Interviewer: The target is a putative acyltransferase from Pseudomonadota: MVWSPAKPAPETYLQKAQDRIIFVAEDDSGQIIGYGDLELNGHIDHLYTHPDWVGTGVGTAVYQALEAAARKKGMVLLFVEASESARYLFERQGFHIDNRNDFSINNVPIHNYRMSKQLA

The starting minibinder is: MIFDPDLKIPVPRARDGRPFRMIALDPAERRAYVYDGDTVTELSAESVEELIERVREFVRERRQ

This is the structural model for those sequences.
């Protein structure tokens, strides 16, 4: 069984997220179609695009908002733990792979990649 | 963390023409910024719960 990401950030998440900036993309109806967050140390913890909006530029727009905020705050490094499917997006944005992490969730082996991008 | 309201966010367009908007949330300051084209609207509240409601109400009023 593979760990599934939670629904778009609930109120409880926002109450606990006192150490980060969050960007949310919404369509005309107010449906959340993407979001991402940026911690004060340059860590991007979440980057999500709704399946009906994949390939439309929404994910890139959320990421670019996070990067713009990071640069404005004077951050020198961005870093992530990217799934295999997210790896391509971060490589296109100029991240490189630092190392592969292997672990288990509910006894299912999974991996991600520590990736980073130098901003200054 | 204090979000900079003068930050220019790239205004994204969906490749299929569907419109969308960007919202920045700063929970520590209980502030939000709604980016809608060239306009930025600052919203604030006494709690994160109230902030979310004010953002949703603001967006709902603008859909017309």
């Amino acid at each position: 069984m593979v760990w599934s990401p939670a629904k778009p950030a609930p109120e409880t998440y926002l109450q606990k997220a006192q150490d980060r900036i969050i960007f949310v993309a919404e369509d005309d109806s107010g449906q959340i179609i993407g979001y991402g967050d940026l911690e004060l140390n340059g860590h991007i913890d979440h980057l999500y695009t709704h399946p009906d909006w994949v390939g439309t530029g929404v994910g890139t727009a959320v990421y670019q908002a996070l990067e713009a905020a990071a640069r404005k705050k004077g951050m020198v490094l961005l870093f992530v733990e990217a799934s295999e499917s997210a790896r391509y997006l971060f490589e296109r944005q100029g991240f490189h792979i630092d190392n592969r992490n292997d672990f288990s969730i509910n006894n299912v082996p999974i991996h991600n990649y520590r990736m980073s991008k130098q901003l200054a | 963390m204090i979000f900079d309201p003068d930050l220019k966010i790239p205004v994204p367009r969906a490749r299929d023409g569907r419109p969308f908007r960007m919202i920045a949330l700063d929970p520590a300051e209980r502030r939000a910024y709604v980016y809608d084209g060239d306009t930025v609207t600052e919203l604030s509240a006494e709690s994160v719960e109230e902030l979310i409601e004010r953002v949703r109400e603001f967006v709902r009023e603008r859909r017309q």

Every structure and outcome here comes from a prediction model, with no binding measured.

Is the I9→V + E49→Q mutant predicted to be the better binder?

Designer: No, it is predicted to be comparable, so the starting design remains our reference. In the binder's loop, valine reaches target F23 and A65 just as isoleucine does. In its helix, glutamine removes a negative charge near target E11 but only grazes that residue, with no evident net benefit.

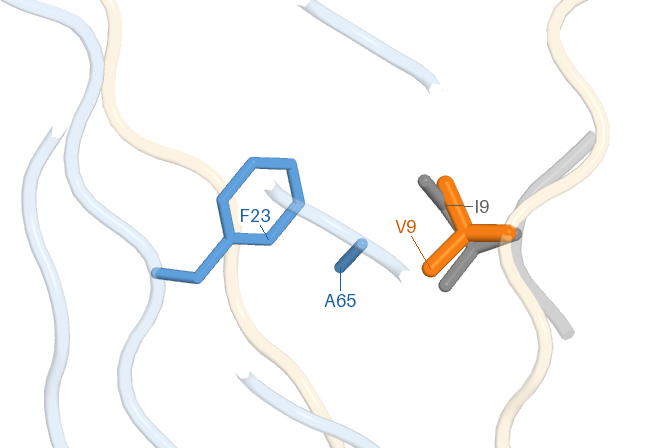
The I9→V site beside target F23 and A65, with the old side chain gray, the new one orange and target residues blue. These views use one predicted model apiece and draw its polar contacts as dashes; some don't hold up in repeat predictions, and the text doesn't count them.

Interviewer: What is your verdict on I2→V + M22→R: a help, a hindrance, or neither?

Designer: A predicted hindrance, so both are dropped. M22, on the binder's strand, lies against a hydrophobic patch formed by target F23, A25, A61 and V62. Arginine gives that up and just brushes target V24, plausibly because its charge suits the patch poorly. Binder position 2 also loses its backbone hydrogen bond to target K73, so the blame may be shared.

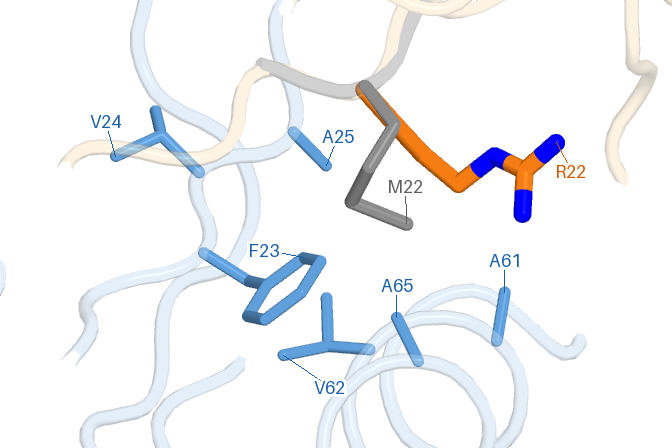
M22→R among target F23, V24, A25, A61 and V62.

Interviewer: My colleague thinks F3→L binds more poorly than the reference. Is that the prediction?

Designer: No, it is predicted to bind more strongly, and it becomes the reference. The loop phenylalanine touches I21 and F23 on the target's strand. Leucine keeps only I21, while binder D26 gains contact with that same residue. A smaller hydrophobic side chain may let its neighbors settle more comfortably.

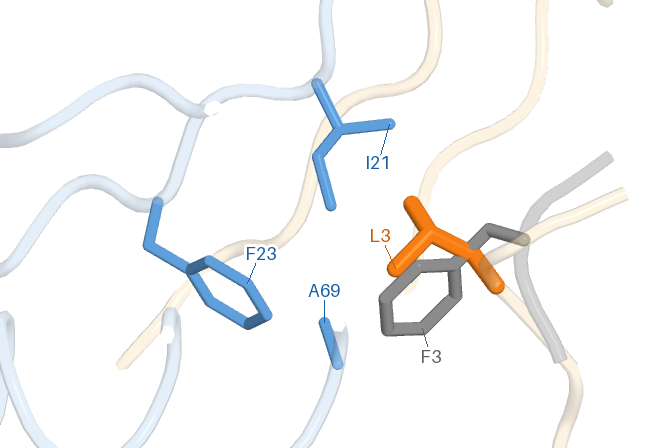
F3→L with target I21, F23 and A69.

Interviewer: Is R63→Y predicted to improve on that?

Designer: No, it comes out comparable, and arginine stays. From the binder's helix, R63 rests against target D28 and S29 and hydrogen-bonds to the S29 backbone. Tyrosine only skims D28, but binder R21 gains a hydrogen bond to the backbone of target D27, which may compensate.

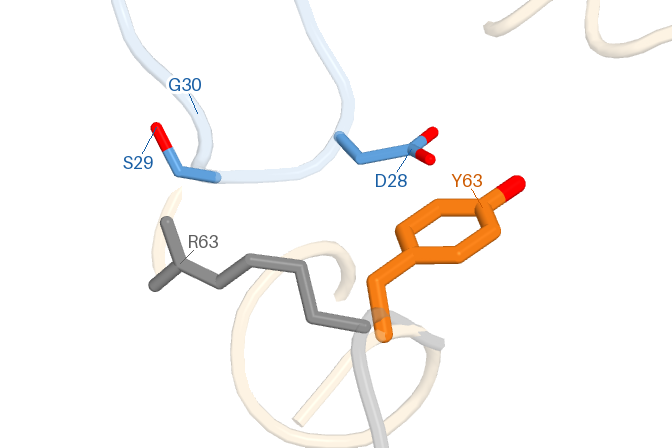
R63→Y near target D28, S29 and G30.

Interviewer: Does A24→L help, hinder, or do neither?

Designer: It hinders predicted binding, so alanine stays. This strand residue touches target F23, and leucine reaches target I21 as well. However, binder D26 loses target I21 and binder P27 loses target I22. I infer that the extra bulk displaces its neighbors, at a cost that a new salt bridge between binder D4 and target K72 does not cover.

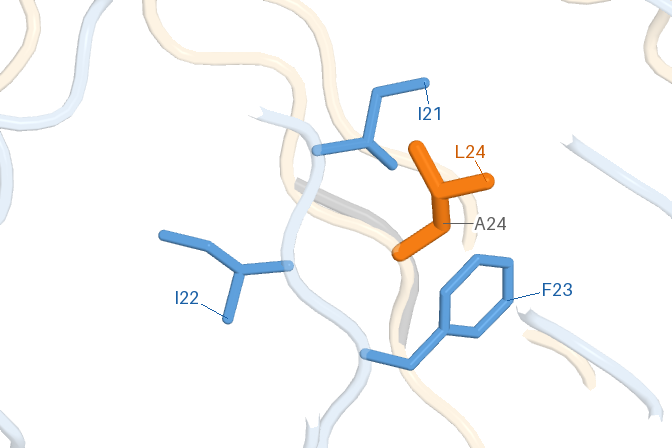
A24→L beside target I21, I22 and F23.

Interviewer: Is my colleague right to expect poorer binding from R15→H + D26→W?

Designer: No, modelled binding is comparable, and neither is kept. In the loop, histidine loses arginine's hydrogen bond to the backbone of target G55, keeps the backbone pairing with target T56 and touches target G57. On the strand, tryptophan extends beyond target I21 to A69 and K73. Nearby changes may cancel out: binder L3 loses target I21, for instance, and binder L25 trades its packing against target L14 for I22.

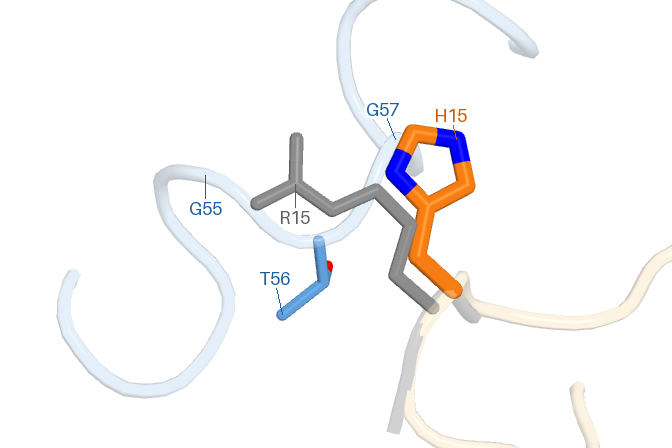
R15→H with target G55, T56 and G57.

Interviewer: Is R15→L + M22→L predicted to be the better binder?

Designer: No, about the same, so the reference stands. Binder L15 also loses the bond to target G55 while keeping the backbone pairing with T56. Binder L22 retains only A25 of the target's hydrophobic patch, binder F20 loses A25, and binder P19 picks up target D28. The contacts don't explain why these losses cost so little.

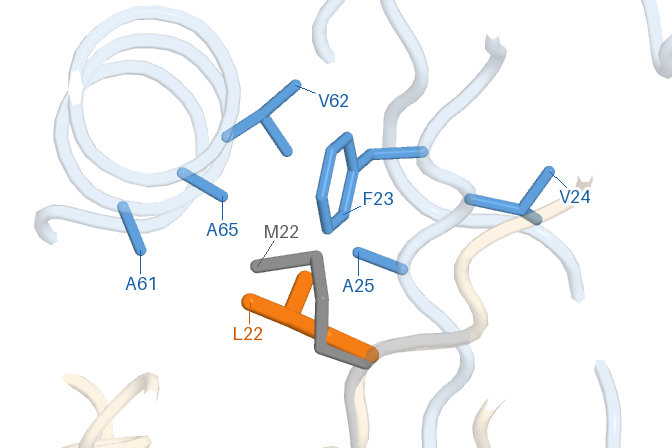
M22→L among target F23, A25, A61 and V62.

Interviewer: What is your verdict on A28→R?

Designer: Neither a help nor a hindrance in the prediction, so it is not adopted. Alanine and arginine both lean on target Q18 from this binder loop, and the longer, charged side chain finds no additional partner.

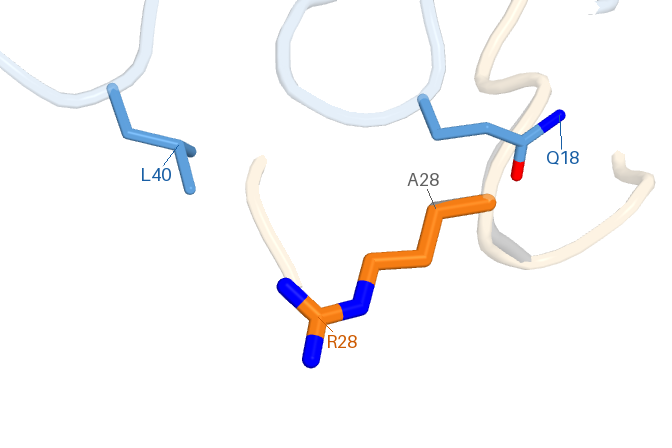
A28→R near target Q18 and L40.

Interviewer: My colleague suspects that I9→L + L25→W weakens binding. Do you agree?

Designer: No, predicted binding is stronger, and this mutant becomes the reference. On the binder's strand, W25 preserves leucine's contact with target L14 and its backbone hydrogen bonding with target I22, and now packs against I22 too. In the loop, binder L9 keeps target A65 but leaves F23, and binder L7 loses target K72. The broad tryptophan ring may cover the hydrophobic surface better, but the mutations come together, so neither earns the credit alone.

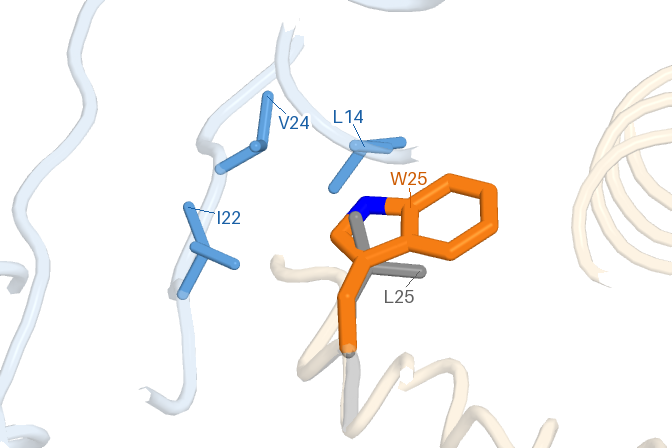
L25→W with target L14, I22 and V24.

Interviewer: On this new reference, is A24→L predicted to be better?

Designer: No, it is predicted to be far worse, and is rejected. Leucine again adds target I21 to alanine's contact with F23, while binder W25 loses its packing against target I22. In both backgrounds, enlarging position 24 costs a neighbor its contact with I22, which suggests there is little room between the paired strands.

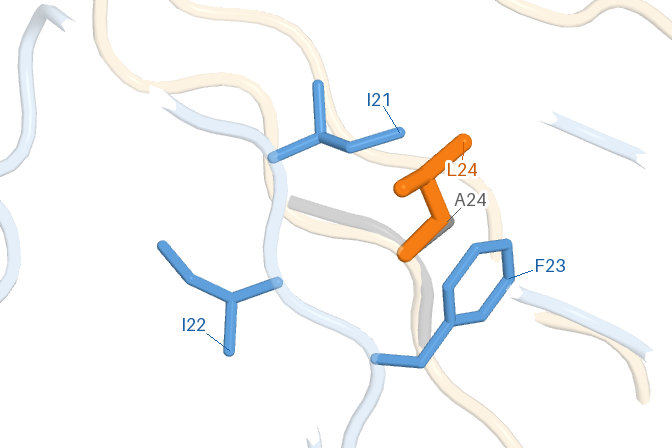
A24→L alongside target I21, I22 and F23.

Interviewer: Is M1→Q + R63→Y a help, a hindrance, or neither?

Designer: Neither, by the prediction, so the reference is unchanged. Binder M1 has no stable contact here, whereas Q1 makes a backbone hydrogen bond to target K73. At the other end, tyrosine forfeits arginine's hydrogen bonds to the backbone of target D28 and S29 and finds no lasting partner. The effects may offset each other, or both ends may matter little.

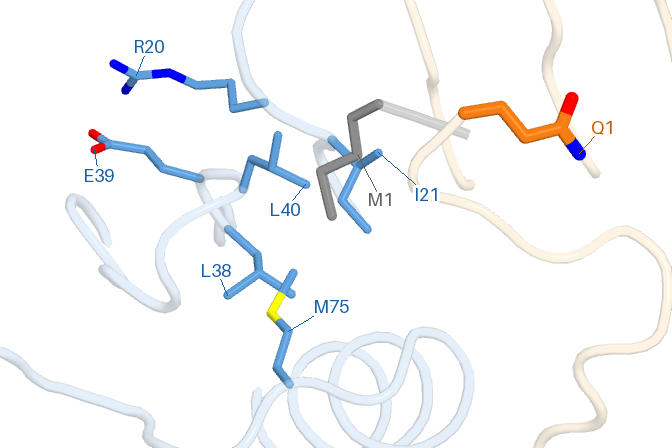
M1→Q near target R20, I21, L40 and M75.

Interviewer: Is it true, as my colleague thinks, that L7→A + P19→N binds more poorly?

Designer: Yes, the prediction agrees, and both are discarded. Binder L7 reaches from its loop to target F23, A68 and A69, while alanine scarcely meets A68. Binder L3 and D26 also lose target I21. Loop position 19 only skirts target D27, D28 and W53 with either residue. Lost hydrophobic packing is a plausible cause, though removing proline could also loosen the loop.

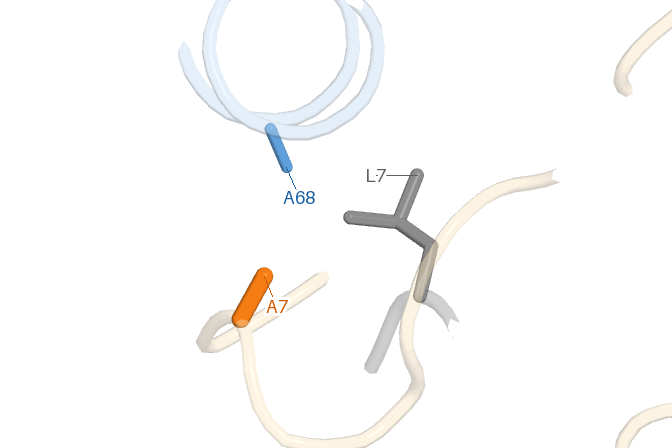
L7→A beside target A68, with the old binder laid onto the new pose.

Interviewer: With W25 in the binder, is A28→R predicted to be better?

Designer: No, comparable again, and alanine remains. Arginine now makes only glancing contact with target Q18, which alanine sits against, so that contact seems to contribute little.

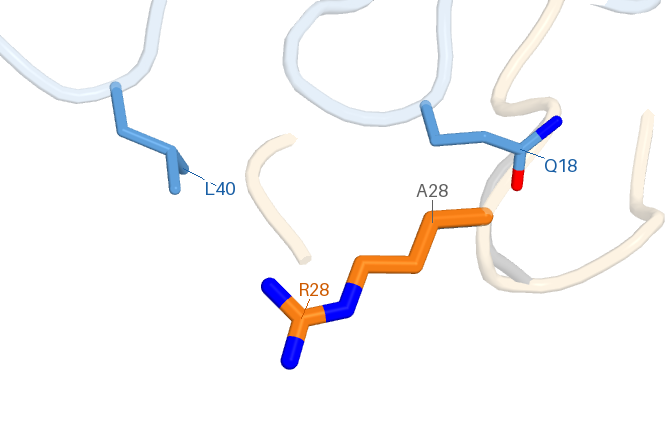
A28→R with target Q18 and L40.

Interviewer: How do you judge R15→Y: help, hindrance, or neither?

Designer: Neither, as modelled, so it is not carried forward. Tyrosine lies against target T56 and G57 without arginine's bond to G55, and binder R18 loses its hydrogen bond to the backbone of target D52. The backbone pairing with T56 survives, as with histidine and leucine, which may explain this position's tolerance.

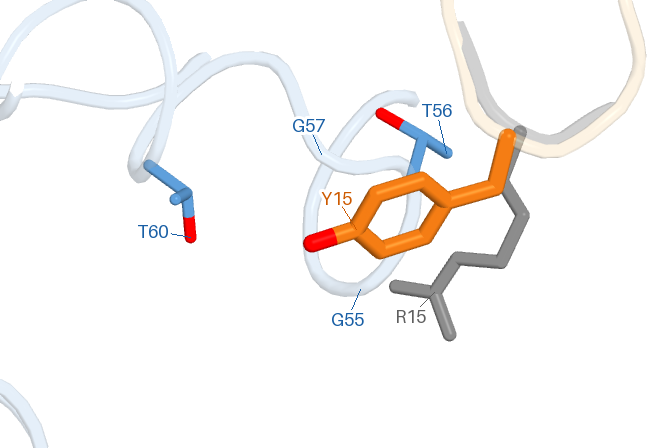
R15→Y beside target G55, T56, G57 and T60.

Interviewer: My colleague expects M22→Q + E49→K to bind more poorly. Does it?

Designer: No, computed binding is comparable, and the reference holds. Like leucine, glutamine at binder position 22 keeps only target A25 from the hydrophobic patch. Binder E49 hardly reaches target Q15, and lysine merely grazes Q15 and E11 without forming a salt bridge. The charge reversal could mask a loss at position 22, but the contacts don't establish that.

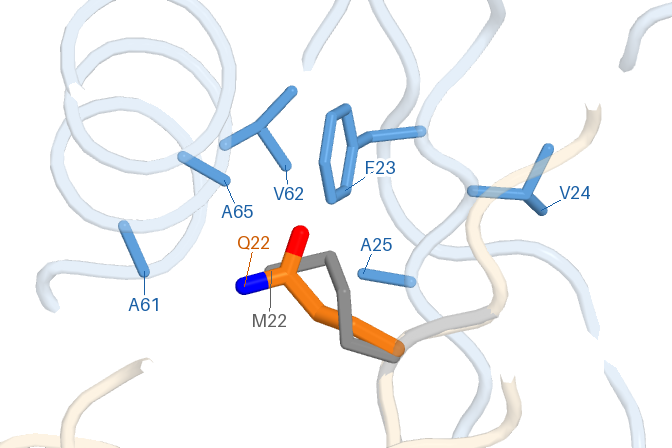
M22→Q among target F23, A25, A61 and V62.

Interviewer: Is R21→M + A28→I predicted to be the better binder?

Designer: No, it is predicted to be worse, so neither stays. On the strand, methionine keeps the backbone pairing with target E26 but loses arginine's hydrogen bond to the backbone of target D27. Binder position 28 shifts from target Q18 to D19 and L40, and its neighbor P27 loses target A17 and I22. Gains near the binder's N-terminus, including a salt bridge from D4 to target K72, apparently fall short. Either mutation could be responsible.

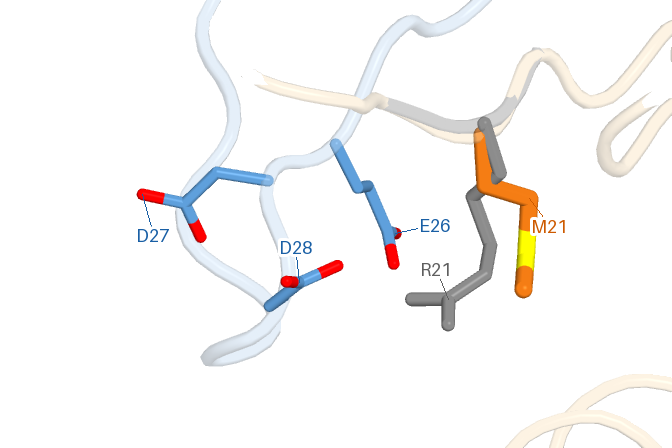
R21→M with target E26, D27 and D28.

Interviewer: What is your verdict on M22→Y?

Designer: A predicted hindrance, so methionine stays. Tyrosine holds target F23 and A61 but loses A25 and V62. Binder F20 also loses target A61, although binder L7 regains target K72. The rigid ring probably fits the patch poorly and disturbs F20.

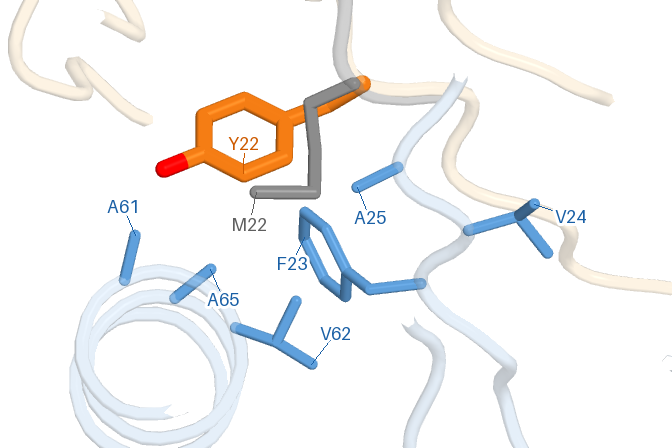
M22→Y among target F23, A25, A61 and V62.

Interviewer: Would my colleague be right that D4→Y binds more poorly?

Designer: Yes, it is predicted to bind far more poorly, and is dropped. The loop aspartate sits against target K72, a favorable pairing of charges. Tyrosine turns instead to target F23 and A69, and binder D26 loses target I21. Binder L7 already covers F23 and A69, so the ring may crowd occupied surface while abandoning the lysine.

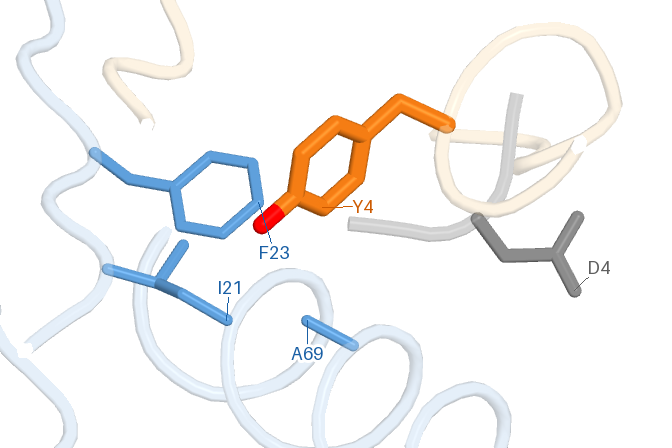
D4→Y near target I21, F23 and A69, with the old binder laid onto the new pose.

Interviewer: Which design is best overall?

Designer: The one carrying F3→L + I9→L + L25→W. It is predicted to bind far better than the start, with a confidently modelled interface. Its sequence is: MILDPDLKLPVPRARDGRPFRMIAWDPAERRAYVYDGDTVTELSAESVEELIERVREFVRERRQ

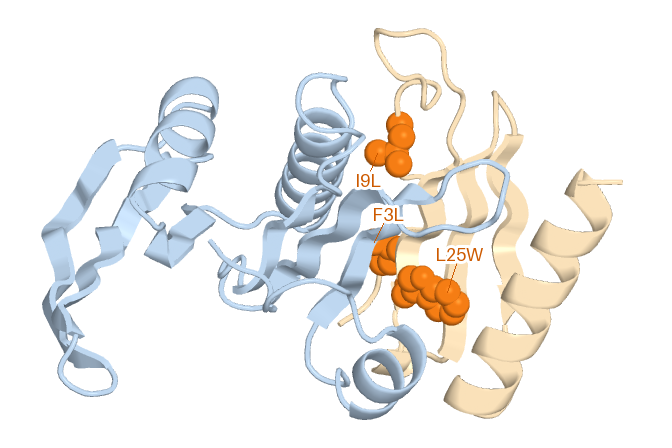
The whole final complex, with the target pale blue, the binder pale orange and side chains that differ from the start as orange spheres.

Interviewer: What does this target want from a binder?

Designer: The predictions favor a binder strand whose positions 21, 23 and 25 pair backbone to backbone with target E26, V24 and I22, flanked by hydrophobic side chains. Binder F20 and M22 cover the patch around target A25 and A61, while leucines at 3, 7 and 9 cover target I21, F23 and the helix from A65 to A69. Binder W25, favored together with L9, lies across target I22 and L14, with binder V48 and I52 also meeting L14.

They also favor keeping alanine at binder position 24, aspartate at 4 beside target K72, and a medium-sized, uncharged residue at 22. Positions 15, 49 and 63 appear tolerant. They argue against bulk at 24 and tyrosine at 4 or 22. Less certainly, since the evidence comes from paired mutations, they discourage arginine at 22, shortening L7, and combining methionine at 21 with isoleucine at 28.